Designing a Minibinder for a NifU Domain

How does a small protein hold on to a surface that is mostly greasy but has charges along its edges? It has to cover flexible methionines and small nonpolar residues, and it has to offer a partner to any polar group it cuts off from water. That is the problem posed by a largely helical site on our target, a bacterial NIF system FeS cluster assembly NifU C-terminal domain-containing protein. Every structure and binding outcome here is computed rather than measured.

The target sequence is: MEQTIQAKIEEVLTMIRPSLRMDGGGIEFAGYDEKTGVVSVKMQGACVGCPMSQITLKMGVEAALKDAIPSITEVVSV

The starting binder, 74 residues long, is: SRRLLRELIRLFRRMAKKLGKSSDEAIELFKKLSDKKVKLHIKTIKLYEDESPEMQRRAFNKFARFARFFAENQ

The two are predicted to dock like this:
């Protein structure tokens, strides 16, 4: 059974969304570069562009994606 | 490792005391984290140690929240 990388990414984002919603935040998939392993996401909510978004991005989203999908090297916000 | 976990607990308790918050529930969750996640928590807590109390309170809530997420999904 084969699942696309994008579908696996979306599944992980769905799992973490309840944690993000507790801060009034959200997240959307924006892209995946197969050659570099970099995932782009668009962060949404009350704290877009504030220092707290880095905790969410690195400590939550990137950590979760790298645990689930070995090909992912980095997650960036767009 | 036990040394990394002890450092995380020490840092987190210190922040919790400064903020007047309980740390016990989060500490039990930290015990379930991989060493990689423990190192990430340590690094991040240190980045916020000199921030305002309002920023520390918000970061504190996130530290506990993501520890729960990873503890429950491993």
């Amino acid at each position: 059974m084969e699942q696309t990388i994008q579908a696996k990414i979306e599944e992980v984002l769905t799992m973490i969304r309840p944690s993000l919603r507790m801060d009034g935040g959200g997240i959307e998939f924006a892209g995946y570069d197969e050659k570099t392993g970099v995932v782009s996401v668009k962060m949404q909510g009350a704290c877009v562009g504030c220092p707290m978004s880095q905790i969410t991005l690195k400590m939550g989203v990137e950590a979760a994606l790298k645990d689930a999908i070995p090909s992912i090297t980095e997650v960036v916000s767009v | 490792s036990r040394r990394l976990l002890r450092e995380l607990i020490r840092l987190f308790r210190r922040m919790a005391k400064k903020l007047g918050k309980s740390s016990d529930e989060a500490i039990e969750l930290f015990k379930k984290l991989s060493d990689k996640k423990v190192k990430l928590h340590i690094k991040t807590i240190k980045l916020y140690e000199d921030e305002s109390p309002e920023m520390q309170r918000r970061a504190f809530n996130k530290f506990a929240r993501f520890a729960r997420f990873f503890a429950e999904n491993q």

The binder meets the target with its third and fourth helices. From helix 3, L40, H41 and T44 gather around the target's M59, while K37 pairs with the target's D67. From helix 4, F63, F66, F69 and F70 cover mostly nonpolar surface, and K62 and R65 pair with the target's D23. Every change is made to the binder, starting from the best version so far, which we'll call the working design.

Is R65I something I'd regret ordering, binding-wise? No, it is predicted to improve binding. In helix 4, the arginine lies against the target's S19 and M22 and forms a salt bridge with its D23. Isoleucine gives up the bridge but touches all three, and the binder's K62 now rests against D23 as well as pairing with it. The binder's M55 and F66 lose touch with the target's P51 and I16, respectively. Perhaps the lysine is partner enough for the aspartate, leaving this spot to a compact nonpolar group. R65I enters the working design.

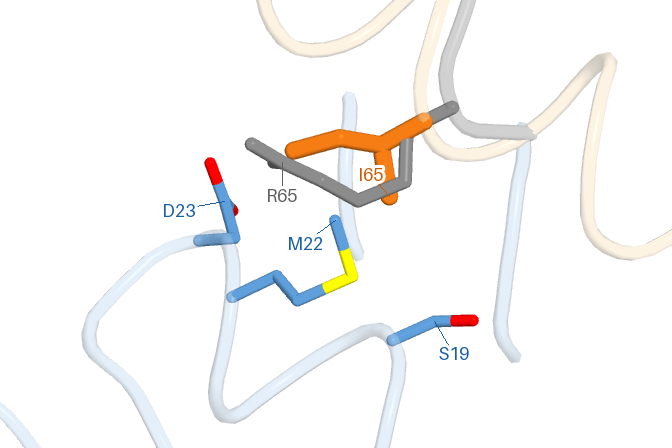
R65I is shown with the old side chain in gray, the new one in orange, and the target's S19, M22 and D23 in blue. Each close-up shows one of several predicted models, with close polar atoms joined by dashes; the text follows the consensus of the predictions, so the two can differ.

Would the R6K variant hurt the binder's grip on the target? No, predicted binding holds about steady. This helix 1 position stays positive, and neither side chain makes lasting contact with the target. We keep R6.

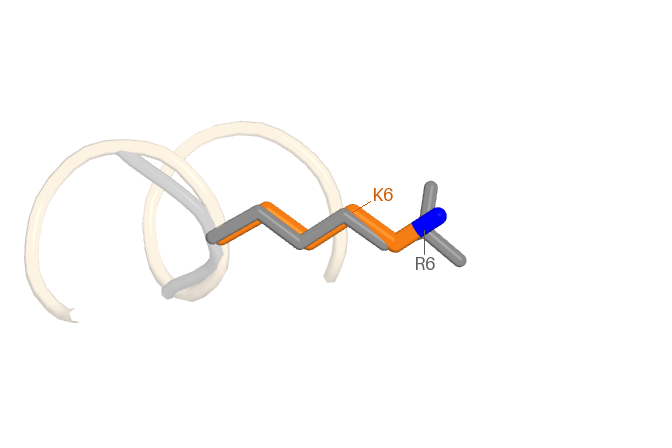
R6K is shown with no target residue near enough to draw.

What happens to binding when the binder carries R13K? It is predicted to stay roughly level. This is another exchange of positive side chains in helix 1, neither of which engages the target, and the working design stays as it is.

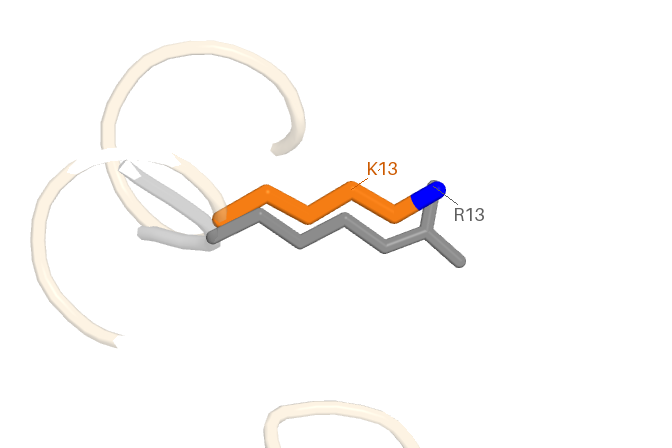
R13K is shown with no target residue in range.

Would K37R with F70K hurt how this binder sticks? Yes, the pair is predicted to hurt badly. K37 normally touches the target's A63 and bridges to its D67, while F70 covers the target's A63 and A64. The new design cannot be placed reliably on the target, so we have no new contacts to read. Putting a charge over alanines is plausibly costly, but either change could be responsible, and we keep neither.

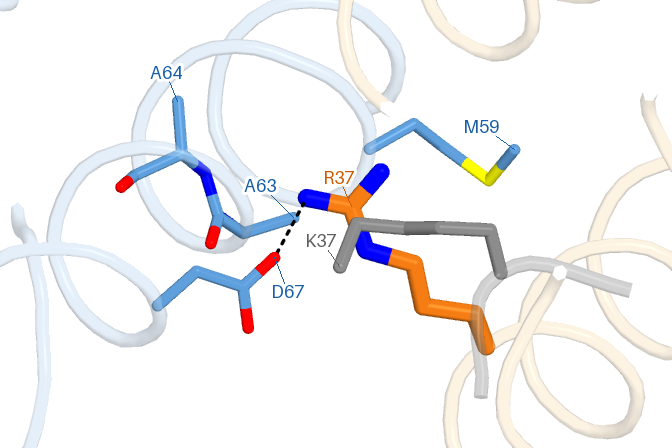
K37R appears beside the target's M59, A63, A64 and D67.

Does K62L with F69W improve binding? No, predicted binding is far worse, with no dependable bound arrangement. K62 lays its carbon chain along the target's M52 and I55, pairs with its D23 and hydrogen-bonds to its T56. Leucine can imitate only the greasy part. Tryptophan, meanwhile, may be too bulky where F69 meets the target's M15, I16 and A64. Both changes are dropped.

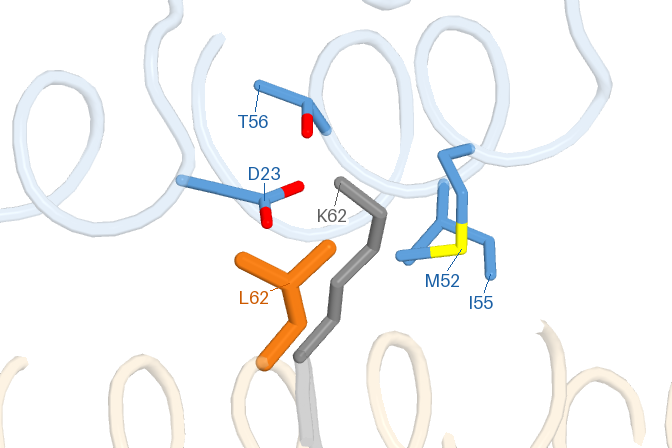
K62L appears among the target's D23, M52, I55 and T56.

Any binding penalty from F66M with F69V? Yes, a large predicted one, and the binder's placement becomes uncertain. F66 lies over the target's L20, T56, M59 and G60, where glycine's lack of a side chain leaves room for a ring. Flexible methionine there and short valine at binder position 69 may leave this stretch poorly filled. The rings stay.

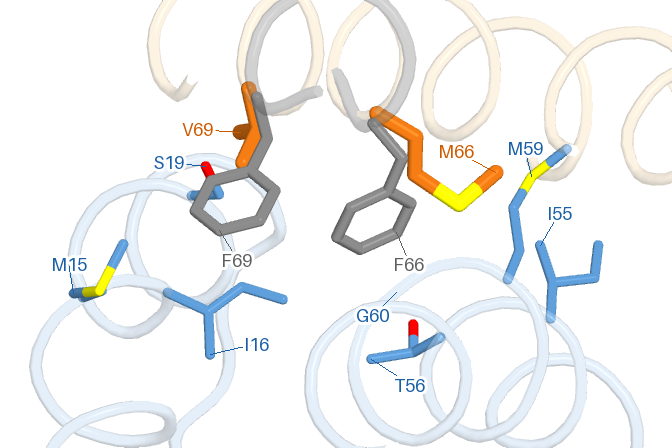
F66M and F69V are laid onto the earlier design's pose, near the target's M15, I16, T56, M59 and G60.

Would I regret ordering F63V with F69V? Probably, since computed binding falls steeply and no convincing complex emerges. F63 ordinarily touches the target's M59, and F69 its M15, I16 and A64. Valine has less reach and is less comfortable in a helix, so both packing and helix 4 itself could suffer. We take neither change.

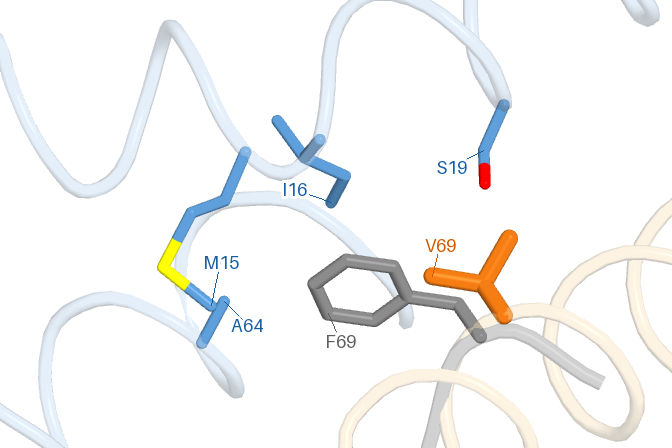
F69V is overlaid on the earlier design's pose, with the target's M15, I16, S19 and A64.

Would A59Q with F63L loosen the binder's grip? Yes, it is expected to weaken greatly, leaving no trustworthy picture of the interface. The binder's A59, in helix 4, only grazes the target's M52 and I55. Glutamine adds polar bulk near them, while leucine alters the contact with the target's M59. This design alone cannot separate those effects, and we set it aside.

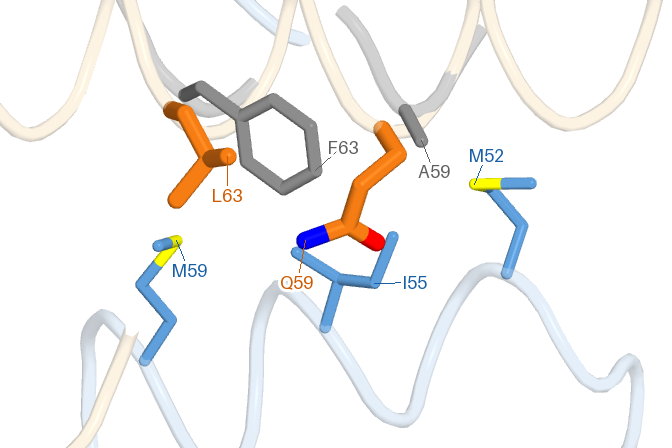
A59Q and F63L are laid onto the earlier design's pose, beside the target's M52, I55 and M59.

What happens when the binder carries Y48F and K62M? Predicted binding deteriorates sharply, and how the proteins would meet is unclear. Y48 in helix 3 and K62 in helix 4 both lean on the target's M52 and I55. The replacements keep roughly the same shapes but remove the polar tips. Losing lysine's bonds to the target's D23 and T56 is a likely cost, though the tyrosine hydroxyl may matter too. Both originals remain.

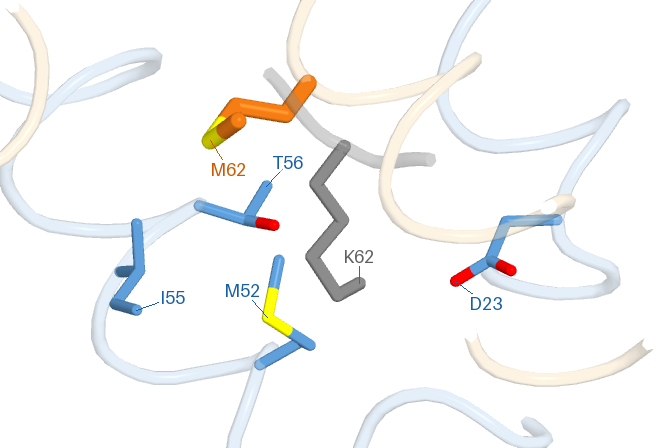
K62M is shown with the target's D23, M52, I55 and T56.

Would H41W with F70I hurt how the binder sticks? Yes, severely, according to the prediction, which settles on no reliable complex. Tryptophan may crowd the place where H41 meets the target's M59, and branched isoleucine may cover the target's A63 and A64 less well than a flat ring does. Neither is carried forward.

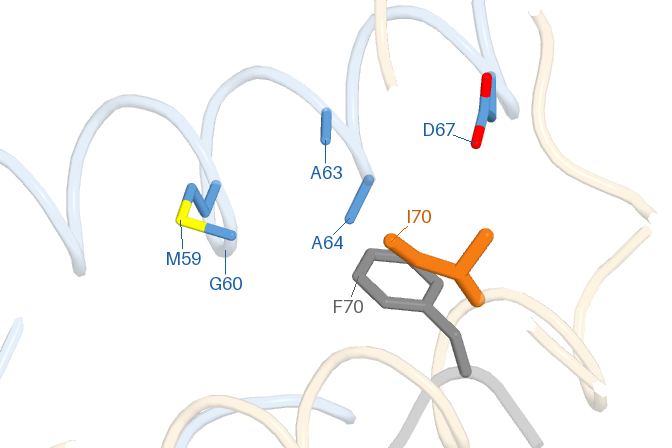
F70I is shown near the target's M59, G60, A63, A64 and D67.

Does I65Y with F66I improve binding? No, modelled binding is much worse. Tyrosine keeps the target's S19 and M22 but trades its D23 for P18. Isoleucine at binder position 66 retains only the target's M59, giving up L20, T56 and G60. The binder's K62 also gains hydrogen bonds to the target's S19 and stops resting against its D23. The lost central packing looks expensive, but the tyrosine may share the blame. We discard both.

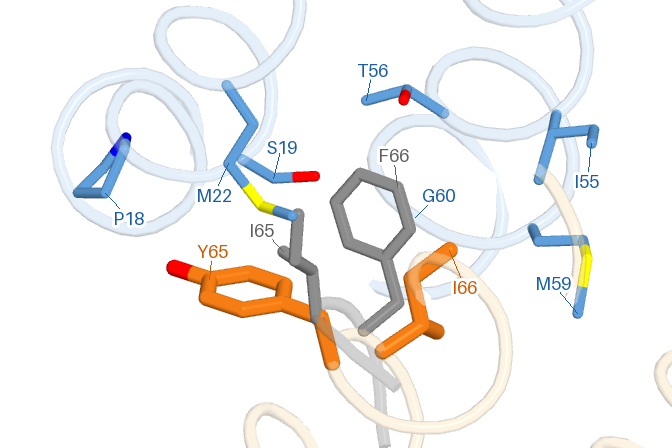
I65Y and F66I appear with the target's P18, S19, M22, T56, M59 and G60.

Any binding penalty from K36Y? Yes, a penalty is predicted. This helix 3 lysine only brushes the target's D67. Tyrosine settles against the target's A63 instead, and the binder's F70 picks up the target's G60. Added contact, then, need not help. Losing a positive charge near an aspartate might matter, but the contacts don't clearly explain the result. K36 stays.

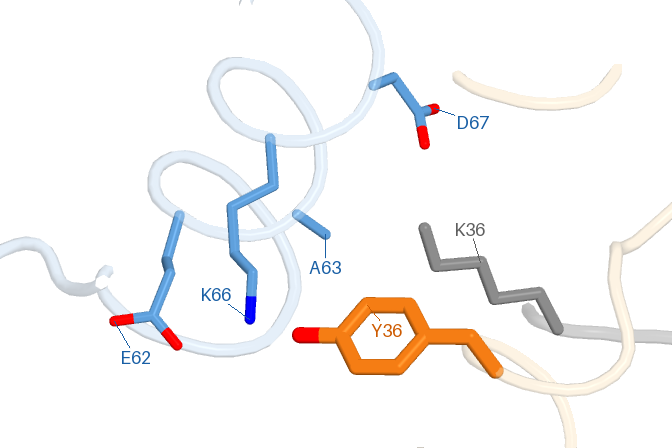
K36Y appears beside the target's E62, A63, K66 and D67.

Is L40I with K62L an order I'd regret? Probably, because predicted binding drops a long way and the binder finds no clear seat. Isoleucine moves the branch point of a side chain that touches the target's M59, and leucine again cannot supply lysine's bonds to the target's D23 and T56. Either could contribute, and the working design is unchanged.

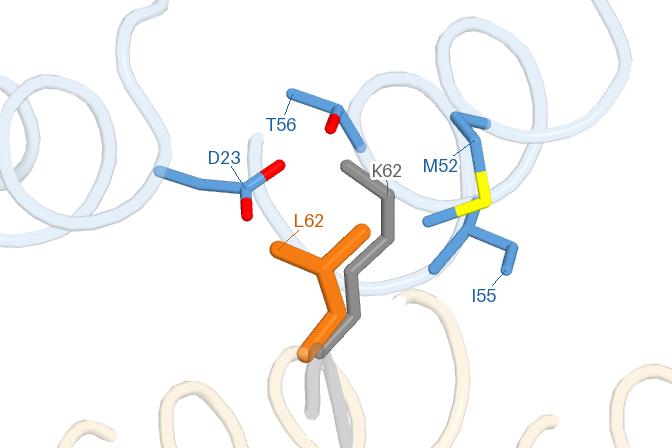
K62L is drawn against the target's D23, M52, I55 and T56.

Would K37R with F69A hurt the binder's grip? Yes, the computed grip is far weaker, and the bound structure is too uncertain to read. Arginine could in principle preserve the salt bridge to the target's D67, whereas alanine can hardly replace a ring spanning the target's M15, I16 and A64. That casts suspicion on F69A without clearing K37R. We adopt neither.

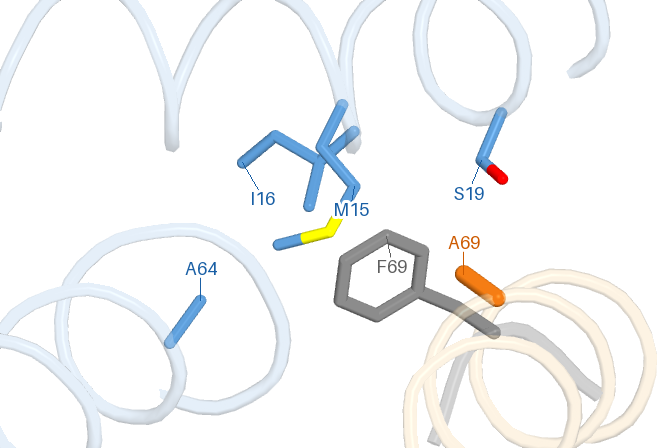
F69A is shown with the target's M15, I16, S19 and A64.

What happens to binding with K62M and F69Y? It is predicted to deteriorate greatly, again without a credible complex. Methionine offers no charge to the target's D23, and tyrosine brings a hydroxyl toward the nonpolar patch around the target's M15 and I16. We pass on both. Every replacement of the binder's K62 has fared badly, though always in company with another change.

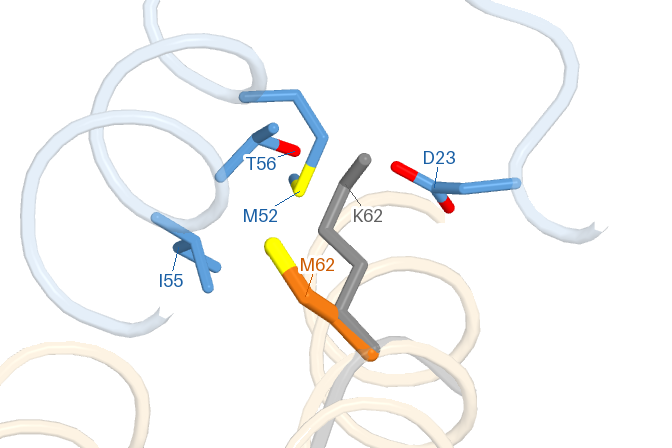
K62M is overlaid on the earlier design's pose, among the target's D23, M52, I55 and T56.

Would L40M with F63L hurt how the binder sticks? No, it is actually predicted to help. Methionine in helix 3 keeps leucine's contact with the target's M59 and also reaches its A63. Leucine in helix 4 still touches the target's M59, as the ring did. The pair may fit better around that methionine, even though the binder's K36 now sits near a like charge, the target's K66. Both changes join the working design. Since F63L is acceptable here, its earlier result may reflect A59Q or the absence of L40M.

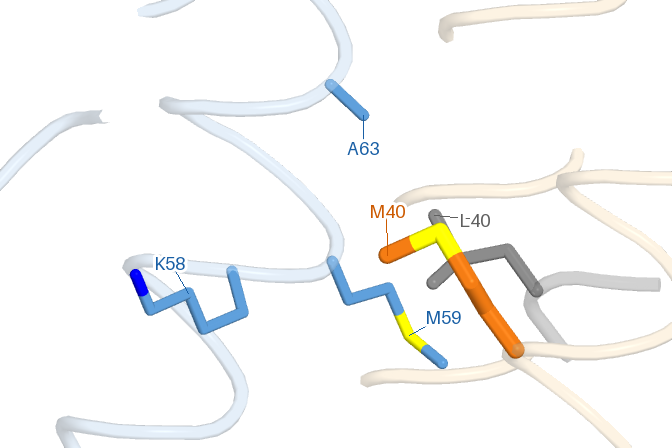
L40M is shown beside the target's K58, M59 and A63.

Does R13K with L47K improve binding? Yes, in the prediction it does. Neither position, in helices 1 and 3 respectively, holds a contact with the target before or after, and the binder's F66 loses touch with the target's M59, so the contacts don't explain the gain. R13K alone was neutral, which hints at L47K, but that was in an earlier working design. We carry both forward.

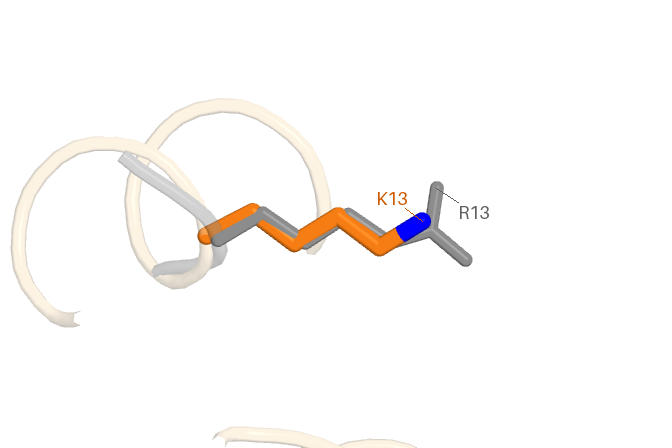
R13K is drawn without target residues, as none lies close enough.

Any binding penalty from I65F? Yes, a heavy one is predicted. Isoleucine touches the target's S19, M22 and D23, whereas the ring touches its P18 and S19. Elsewhere, the binder's T44, K62 and F66 lose their packing against the target's M59, D23 and L20, respectively. A new salt bridge from binder R58 to target D23 and hydrogen bonds from binder K62 to target S19 apparently cannot compensate. The resemblance to the design containing I65Y suggests that a ring here pushes the interface out of register. I65 stays.

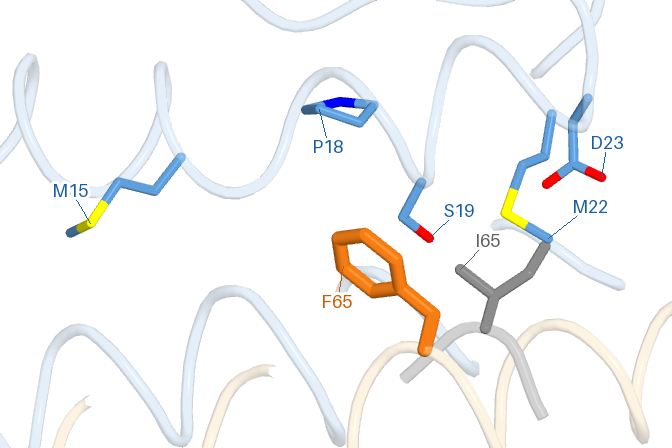
I65F appears with the target's M15, P18, S19, M22 and D23.

Would I regret ordering M40V with I65V? Probably, as binding is expected to be far worse, with no well-defined complex. Both side chains get shorter, so position 40 may no longer reach the target's M59 and A63, and position 65 may cover less of its S19, M22 and D23. We cannot divide the cost between them, and we keep neither.

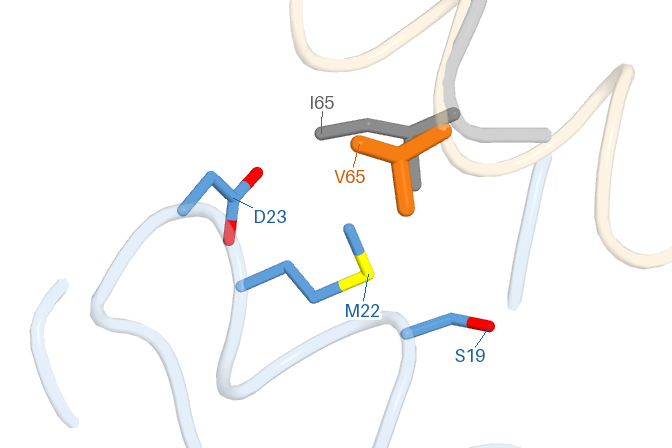
I65V is shown beside the target's S19, M22 and D23.

The best design overall carries R13K, L40M, L47K, F63L and R65I. It is predicted to bind far better than the starting binder, and its interface is modelled with confidence.

Its sequence is: SRRLLRELIRLFKRMAKKLGKSSDEAIELFKKLSDKKVKMHIKTIKKYEDESPEMQRRAFNKLAIFARFFAENQ

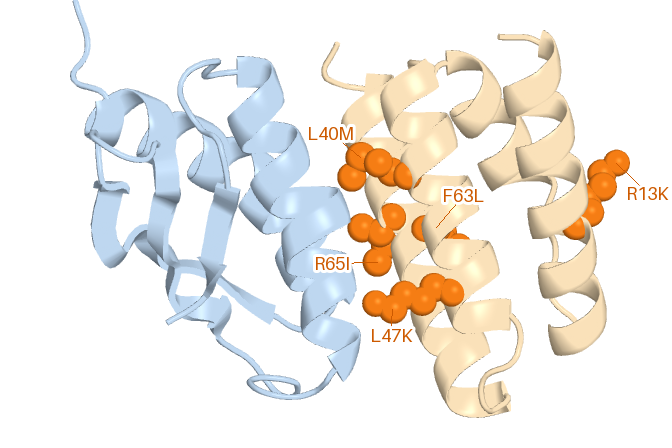
The whole final complex is shown with the target in pale blue, the binder in pale orange, and the side chains that differ from the start as orange spheres.

So what does this target want from a binder? The predictions favor close packing around the target's M59, supplied by the binder's M40, H41, T44 and L63, with the binder's Y48 over the target's M52 and I55. They favor keeping the binder's phenylalanines at 66, over the target's L20, T56 and G60, at 69, over its M15, I16 and A64, and at 70, over its A63 and A64. They also favor lysines at binder positions 62 and 37, partnering the target's D23 and D67. Much of this rests on paired changes, so the individual contributions remain uncertain.

The clearest predicted preference is at binder position 65, where a medium-sized nonpolar isoleucine does better than either arginine or phenylalanine. The predictions argue against a ring there, against tyrosine at binder position 36, and against combinations that strip the charge from the binder's K62 or put smaller or charged groups in place of its F66, F69 and F70.